Designing a nanobody against a Kalanchoe cystatin domain

A surface that mixes oily and charged side chains poses a chemical problem. A binder gains by shielding nonpolar groups from water, but it pays for any polar group that it buries without a partner. The target here, a cystatin domain-containing protein from Kalanchoe fedtschenkoi, presents such a mixture across its strands and neighboring loops.

Target sequence: MNFKAQFILFLSLFARYVSGYIQDEKLDLNDVPKWIRIKNLQDPHVLTIARFAISQFDMETGSKLRFINVVTGYRQIIEGMNYRLIIRAEDCRAHTATNYEAFVYEQDAKQYKHLMYFRKALDDNSQE

The binder is a nanobody (VHH), a single antibody domain whose framework carries the loops CDR1, CDR2 and CDR3.

Starting binder sequence: QVQLQESGGGLVQAGGSLRLSCAASGNIIGIYSAGWYRQAPGKERELVAGIIGFSRIKYADSVKGRFTISRDNAKNTVYLQMNSLKPEDTAVYYCAVNAYLRGSPFGGELYWGQGTQVTVSS

Predicted structure:
């Protein structure tokens, strides 16, 4: 349970809410930062993100997934870091390993993480 | 495919408030950016409020201090809080969302809602 991270997220959203009254900047809704392929899939921080995604999904859904490895992944810098990972994990109830797609946002100095999306991966997701 | 469901429009007296919602569903992984546009009869569509990420926000000059854009990432939903409404705010309001998709490697497509009517009576 990460109360301070949730509180900081609420304050960040509130600050953004209030700051909207004073900002007047050029804005292009299609200006999407590029995704960067993660070259070292064994990087300890990448593994931390993957294990967080599984742990959070298990807590929220009552599932029991066992982490096996990160299959591929990308990161994107956007006021923090977005991660899009393909994670191989075993469903301990079904005794089958499959690939899952996870989308995790991590804000400033790794103070908190938020699982934005976790589902079984599409059939044609390939390993890089 | 992404579907955008707009809600919260309607008729309101001048000085009143409305909250527009835009819920994104479909093969969406998440939202990168979003905006609210409006189009009054005989006028061109204009950006009312836009947000990229969490803190890059822009408002049209005519709505600054009265309107606030926000997003709820857990619900893939974008909001426009409209306060101190004026008759000149009367328009069809459109949600636009640039979303990350399953099966699309990296995002970059802008999707549009069908529009919701906002009418401000004097």
């Amino acid at each position: 349970m990460n109360f301070k991270a949730q509180f900081i997220l609420f304050l960040s959203l509130f600050a953004r809410y209030v700051s909207g009254y004073i900002q007047d900047e050029k804005l292009d809704l299609n200006d999407v930062p590029k995704w960067i392929r993660i070259k070292n899939l064994q990087d300890p921080h990448v593994l931390t993100i993957a294990r967080f995604a599984i742990s959070q999904f298990d807590m929220e859904t009552g599932s029991k997934l066992r982490f096996i490895n990160v299959v591929t992944g990308y990161r994107q810098i956007i006021e923090g870091m977005n991660y899009r990972l393909i994670i191989r994990a075993e469903d301990c109830r079904a005794h089958t390993a499959t690939n899952y797609e996870a989308f995790v946002y991590e804000q400033d100095a790794k103070q908190y993480k938020h699982l934005m999306y976790f589902r079984k991966a599409l059939d044609d997701n390939s390993q890089e | 495919q992404v579907q955008l469901q707009e809600s919260g429009g309607g008729l309101v007296q001048a000085g009143g408030s409305l909250r527009l919602s835009c819920a994104a569903s479909g093969n969406i992984i998440g939202i990168y950016s979003a905006g609210w546009y409006r189009q009054a009869p005989g006028k061109e569509r204009e950006l009312v409020a836009g947000i990229i990420g969490f803190s890059r926000i822009k408002y049209a000059d005519s709505v600054k201090g009265r309107f606030t854009i926000s997003r709820d990432n857990a619900k893939n939903t974008v909001y426009l809080q409209m306060n101190s409404l004026k008759p000149e705010d009367t328009a069809v309001y459109y949600c636009a969302v640039n979303a990350y998709l399953r099966g699309s490697p990296f995002g970059g497509e802008l999707y549009w809602g069908q529009g919701t009517q906002v009418t401000v009576s004097s």

Residues are numbered sequentially along each chain, without an antibody numbering scheme. Nothing here is measured experimentally: all structures and binding effects are computational predictions. Each step alters the parent sequence, meaning the best design so far, and is judged against it.

Step 1. Changing glycine 30 to asparagine in CDR1 and isoleucine 52 to leucine in CDR2 leaves the ranking about the same. Gly30 only grazes target Phe103, whereas Asn30 rests against target Met116. Leu52 keeps the contact with target Leu27 and also reaches Leu29. Elsewhere, binder Arg102 and Phe106 lose their hydrogen bonds to target Lys120 and Trp35, respectively, so gains and losses may cancel. Neither substitution is kept.

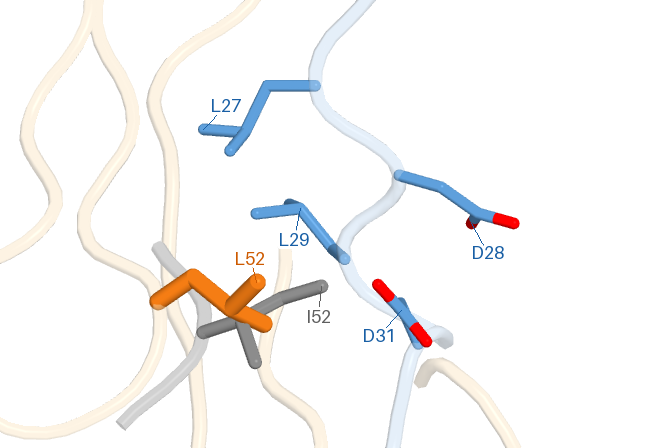
Isoleucine 52 to leucine, with the old side chain in gray, the new one in orange, and target Leu27, Asp28, Leu29 and Asp31 in blue. The close-ups each come from a single predicted structure, whose polar contacts are dashed; the description keeps to bonds found in a majority of the models.

Step 2. Glycine 35 to phenylalanine in CDR1, together with asparagine 98 to glutamine in CDR3, ranks far lower. In the parent sequence, Gly35 lies just within reach of target Leu29, and Asn98 hydrogen-bonds to that leucine's backbone and to target Asn30. The variant cannot be placed reliably on the target. The new ring may crowd the site, or the longer amide may overshoot its partners, but the effects cannot be separated. Both substitutions are discarded.

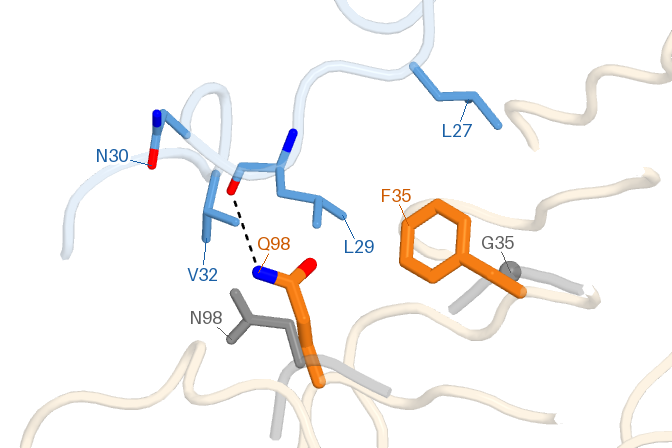
Asparagine 98 to glutamine and glycine 35 to phenylalanine, with target Leu27, Leu29, Asn30 and Val32.

Step 3. Serine 55 to tyrosine in CDR2 is computed to be neutral. Serine hydrogen-bonds to target Glu79. Tyrosine bonds to the same residue through its backbone and lies against target Glu79 and Gln107. The added contact brings no evident advantage, and serine stays.

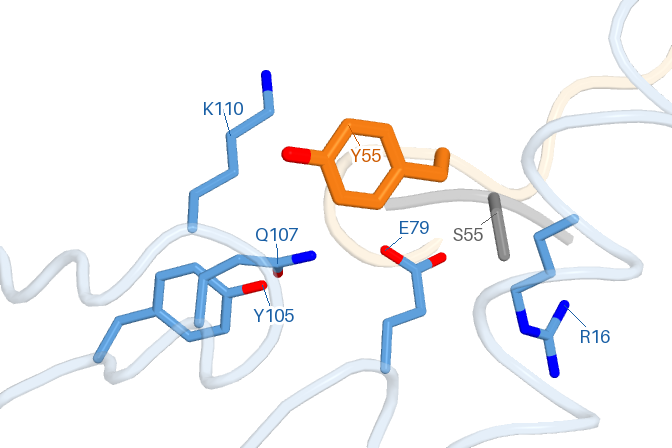
Serine 55 to tyrosine, near target Glu79, Tyr105 and Gln107.

Step 4. With serine 33 changed to tyrosine in CDR1, the design ranks lower. The small serine nestles against target Leu29 and hydrogen-bonds to its backbone. No dependable arrangement is predicted for the variant. Tyrosine also has a hydroxyl, but carries it at the far end of a bulky ring that probably does not fit so near the target's main chain. Ser33 is retained.

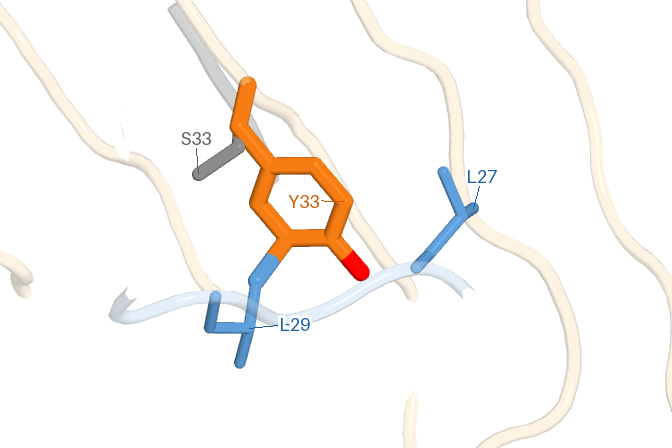
Serine 33 to tyrosine, beside target Leu27 and Leu29.

Step 5. Isoleucine 52 to arginine makes little difference to the ranking. Arginine preserves the contact with target Leu27 and adds a salt bridge to Glu79. Nearby, binder Ile51 meets target Tyr21, binder Ser55 forms a backbone hydrogen bond with target Ile22, and binder Arg56 touches target Asp24. However, binder Asn98 loses its bond to target Asn30. That loss, or the cost of stripping water from the charges, may offset the gains. The parent sequence stands.

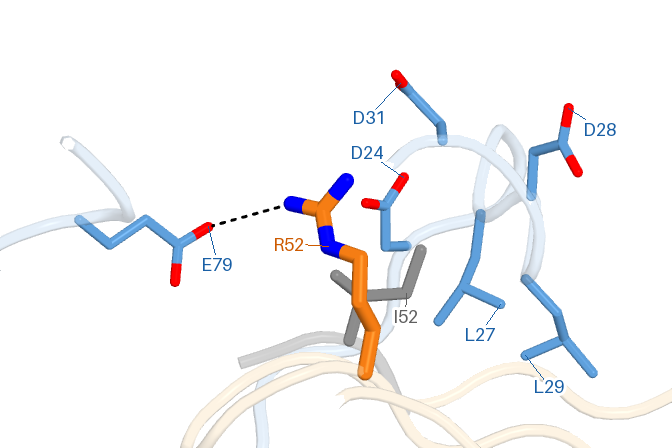
Isoleucine 52 to arginine, with target Asp24, Leu27, Leu29 and Glu79.

Step 6. Arginine 56 to lysine in CDR2 ranks about level with the parent sequence. Both side chains lean on target Leu27, and both offer a hydrocarbon stem ending in a positive charge. The shape of the charged tip seems to matter little here. The substitution is not adopted.

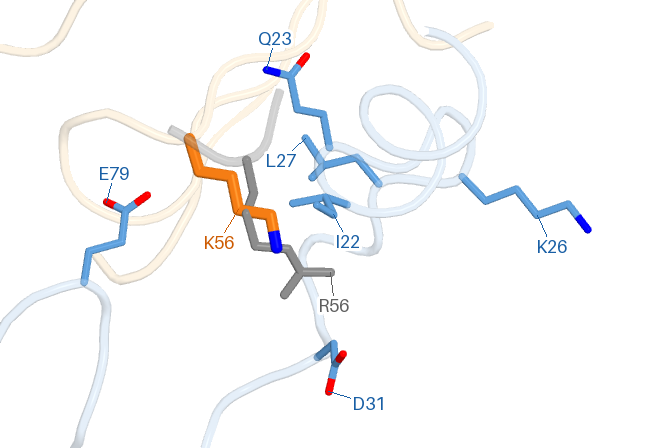
Arginine 56 to lysine, with target Ile22, Gln23, Lys26 and Leu27.

Step 7. Isoleucine 29 to valine in CDR1 is computed to be favorable. Isoleucine touches Glu101, Phe103 and Tyr117 on the target's strands. Valine, shorter by one carbon, keeps the aromatic contacts and no longer touches the glutamate. A plausible reading is that it still covers the rings while leaving the carboxylate more open to water. Val29 enters the parent sequence.

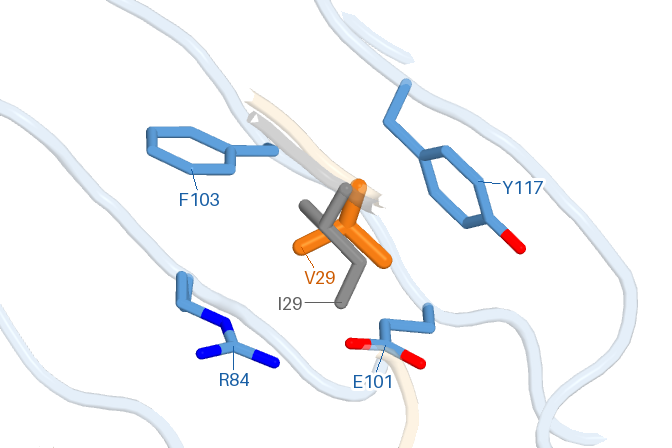
Isoleucine 29 to valine, with target Arg84, Glu101, Phe103 and Tyr117.

Step 8. Changing leucine 101 to phenylalanine in CDR3 is computed to be unfavorable. Either residue hydrogen-bonds through its backbone to target Arg84, and the variant gains a contact between binder Asn73 and target Met116. These contacts do not explain the decline. The binder keeps Leu101.

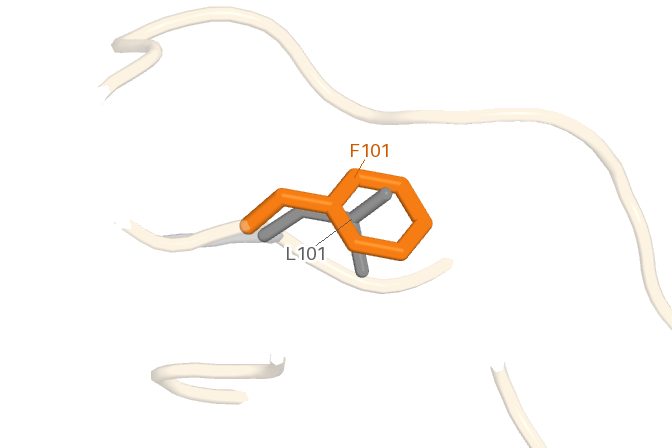
Leucine 101 to phenylalanine, with no target residue near enough to be drawn.

Step 9. Tyrosine 100 to glutamate in CDR3 ranks far lower. The tyrosine sits against target Trp35, Gln76 and Phe103 and hydrogen-bonds to Gln76, so it serves both the nonpolar and the polar parts of this patch. With glutamate, the prediction yields no trustworthy complex. The likely problem is loss of the ring, perhaps worsened by placing a charge beside aromatic side chains. Tyr100 remains.

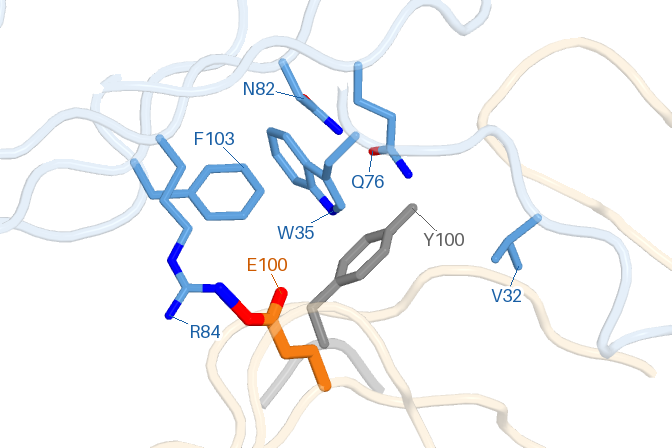
Tyrosine 100 to glutamate, with target Val32, Trp35, Gln76 and Phe103.

Step 10. Isoleucine 52 to asparagine has essentially no effect on rank. In the current parent sequence, isoleucine touches target Leu27 and Leu29, while asparagine reaches only Leu27. CDR2 gains contacts with target Tyr21, Ile22 and Ile78, but binder Phe54 and Arg56 lose backbone hydrogen bonds to target Glu79, and binder Asn98 loses its bond to target Asn30. The loop appears able to trade one set of contacts for another. Isoleucine is kept.

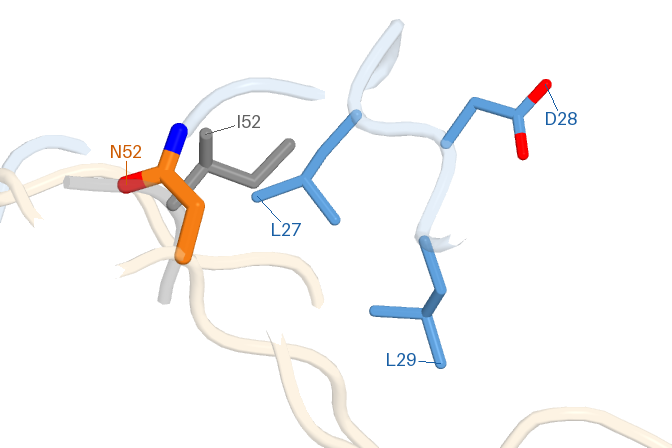
Isoleucine 52 to asparagine, beside target Leu27, Asp28 and Leu29.

Step 11. Lysine 58 to arginine in CDR2 is computed to be neutral. Lysine runs along target Asp24, Glu25 and Leu27 and hydrogen-bonds to the Glu25 backbone. Arginine retains that bond and the Leu27 contact. Either positive side chain seems adequate beside this acidic loop, and the parent sequence is unchanged.

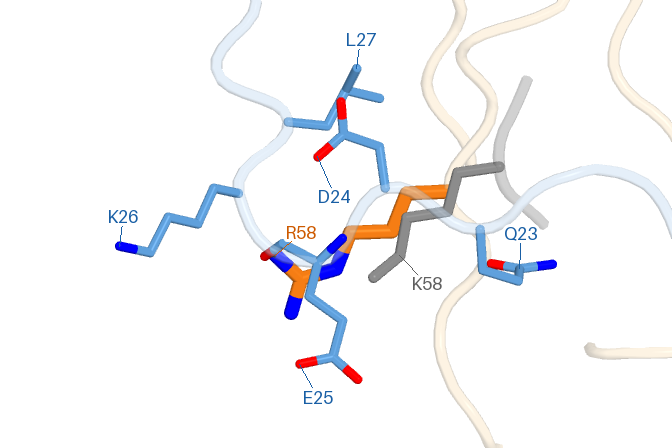
Lysine 58 to arginine, with target Asp24, Glu25 and Leu27.

Step 12. When alanine 34 is changed to glycine in CDR1, the ranking hardly moves. Both residues make only glancing contact with target Leu29, so removing the methyl group probably takes little from the interface. Glycine is not carried forward.

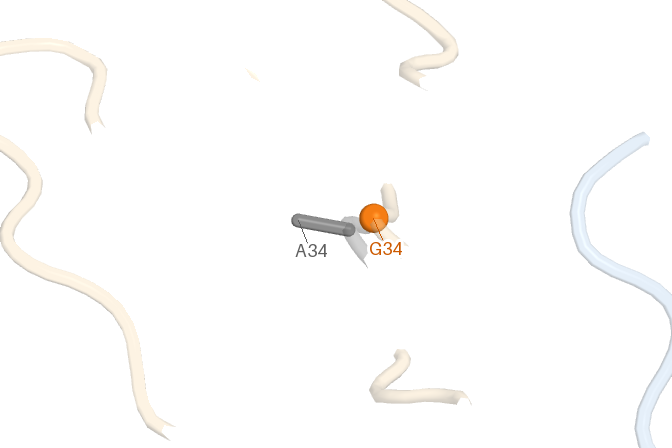
Alanine 34 to glycine, with no target residue close enough to appear.

Step 13. Alanine 34 to methionine in CDR1, combined with phenylalanine 54 to isoleucine in CDR2, ranks higher. Met34, like alanine, only brushes target Leu29. Ile54 preserves the backbone hydrogen bond to target Glu79 and the contact with Tyr105, and now also lies against Glu79. Binder Leu47 gains contact with target Leu29, as does binder Tyr100 with target Val32, while binder Arg56 and Asn98 lose hydrogen bonds to target Glu79 and Leu29, respectively. Better nonpolar packing may outweigh those losses, but neither substitution can be credited alone. Both join the parent sequence.

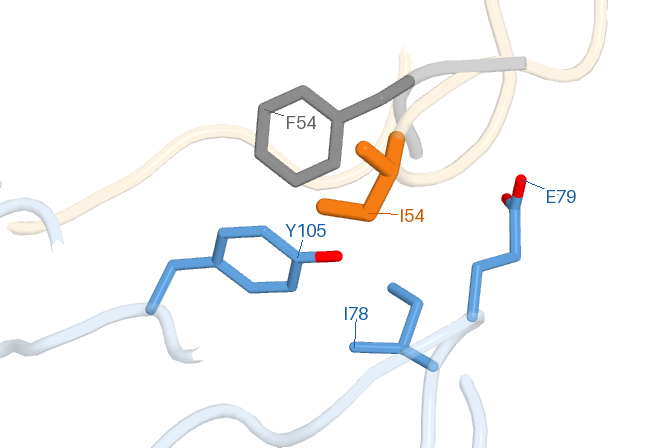
Phenylalanine 54 to isoleucine, with target Ile78, Glu79 and Tyr105.

Step 14. Tyrosine 32 to alanine in CDR1 is computed to be strongly unfavorable. Tyrosine spans target Asp31, Val32, Pro33 and Ile78 and hydrogen-bonds to the Asp31 backbone. Alanine reaches only Val32. Binder Ile54, Tyr100 and Phe106 also lose their packing against target Glu79, Val32 and Trp35, respectively, suggesting that the large side chain helps seat the other loops. The substitution is rejected.

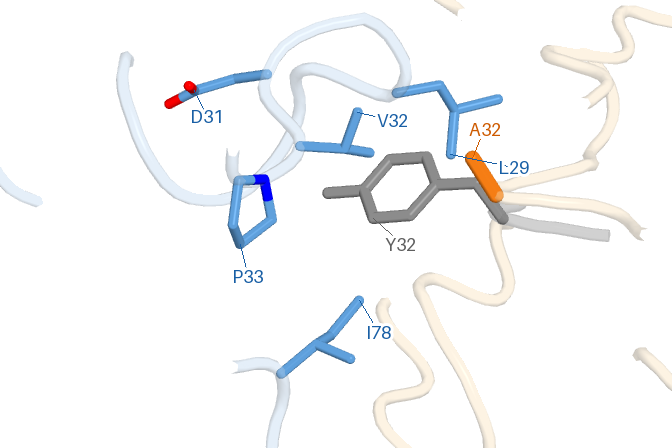
Tyrosine 32 to alanine, with target Asp31, Val32, Pro33 and Ile78.

Step 15. The pairing of serine 33 to aspartate with tyrosine 100 to leucine ranks far lower. Ser33 bonds to the backbone of target Leu29, while Tyr100 contacts target Val32, Trp35 and Phe103 and bonds to Gln76. The variant's placement is too uncertain to assign contacts. Aspartate may bury a charge, and leucine lacks both ring and hydroxyl. Steps 4 and 9 show that each position is sensitive, so either substitution could be responsible. Neither is kept.

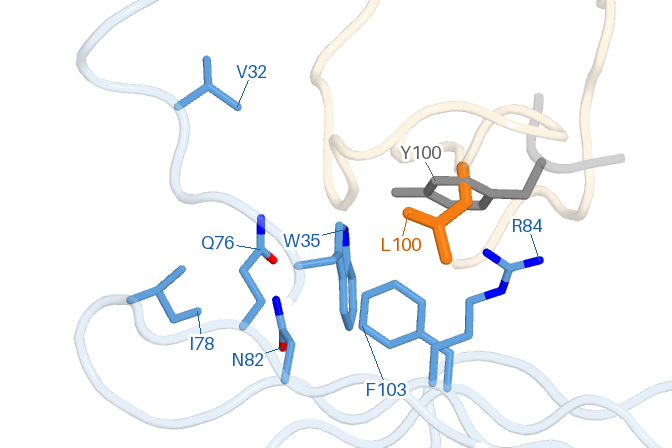
Tyrosine 100 to leucine, with target Val32, Trp35, Gln76 and Phe103.

Step 16. With phenylalanine 106 changed to proline in CDR3, the design ranks higher. Phenylalanine rests against target Trp35, Tyr74 and Arg84. Proline keeps the aromatic contacts, and its backbone accepts hydrogen bonds from Trp35 and Arg84. Binder Asn98 regains its bond to the backbone of target Leu29, though binder Leu110 loses contact with that residue. Proline restricts backbone rotation and may hold CDR3 in a shape suited to these bonds. Pro106 is carried forward.

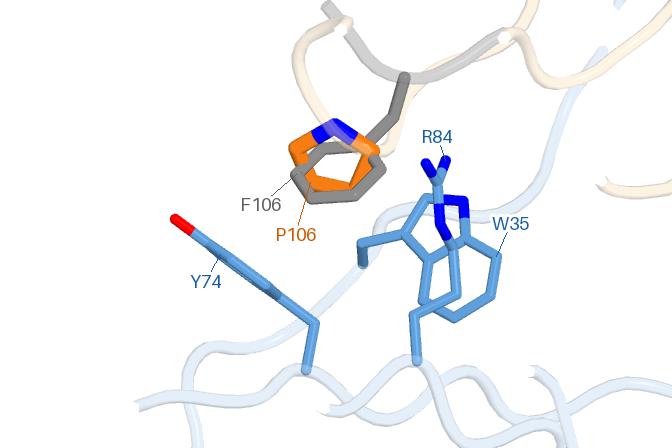
Phenylalanine 106 to proline, with target Trp35, Tyr74 and Arg84.

Step 17. Isoleucine 52 to valine leaves the rank about where it is. Both side chains touch target Leu27 and Leu29. CDR2 picks up contacts with target Tyr21, Ile22 and Asp24, while binder Ile54 loses touch with target Ile78. As with arginine and asparagine here, reaching these extra residues brings no computed benefit. Ile52 stays.

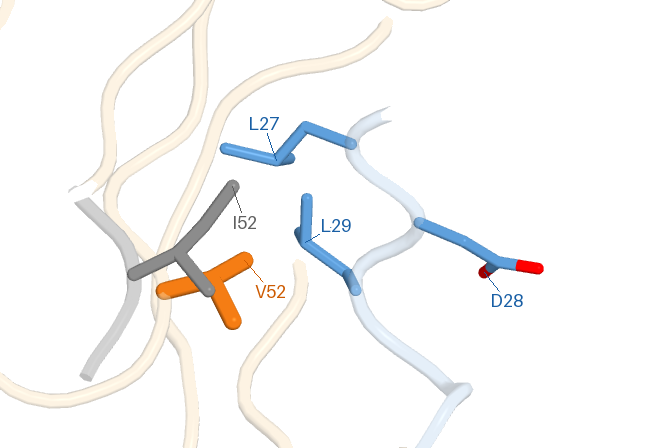
Isoleucine 52 to valine, beside target Leu27, Asp28 and Leu29.

Step 18. Tyrosine 32 to phenylalanine is computed to be neutral. The ring still covers target Leu29, Asp31, Val32, Pro33 and Ile78, but the hydrogen bond to the Asp31 backbone disappears, and binder Arg102 comes near the similarly charged target Arg119. Set beside step 14, this suggests that the ring does most of the work and the hydroxyl is dispensable. The parent sequence keeps tyrosine.

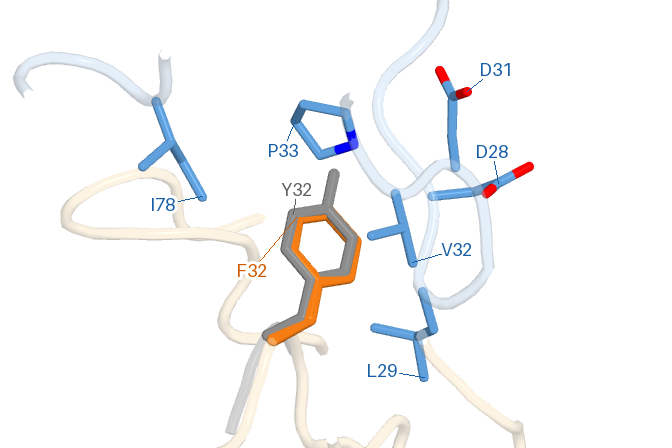
Tyrosine 32 to phenylalanine, with target Leu29, Asp31, Val32, Pro33 and Ile78.

The best design overall comes from step 16. It combines isoleucine 29 to valine, alanine 34 to methionine, phenylalanine 54 to isoleucine and phenylalanine 106 to proline. It ranks far higher than the starting design, and its interface is predicted with moderate confidence.

Final binder sequence: QVQLQESGGGLVQAGGSLRLSCAASGNIVGIYSMGWYRQAPGKERELVAGIIGISRIKYADSVKGRFTISRDNAKNTVYLQMNSLKPEDTAVYYCAVNAYLRGSPPGGELYWGQGTQVTVSS

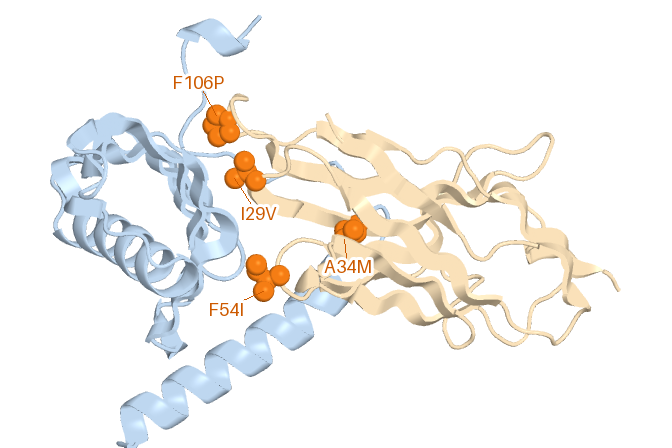
The whole final complex, with the target in pale blue, the binder in pale orange and the side chains that differ from the start as orange spheres.

Against this target, the predictions favor an interface built around aromatic rings at binder positions 32 and 100. Tyrosine or phenylalanine serves at 32, covering the target loop around Val32 and Pro33. Tyrosine is preferred among the residues tried at 100, where it meets target Trp35 and Phe103 and bonds to Gln76. Short polar side chains, binder Ser33 and Asn98, engage the backbone of target Leu29, although the evidence for Asn98 comes only from a paired substitution.

Around these anchors, the predictions favor compact nonpolar residues: valine at binder position 29 against target Phe103 and Tyr117, proline at 106 against target Trp35 and Tyr74, and isoleucine at 54 when accompanied by methionine at 34. Binder position 52 tolerates varied chemistry, 55 accepts serine or tyrosine, and 56 and 58 accept lysine or arginine. They disfavor removing the ring at 32, putting glutamate at 100, and placing tyrosine at 33 or phenylalanine at 101. Also best avoided are phenylalanine at 35 combined with glutamine at 98, and aspartate at 33 combined with leucine at 100.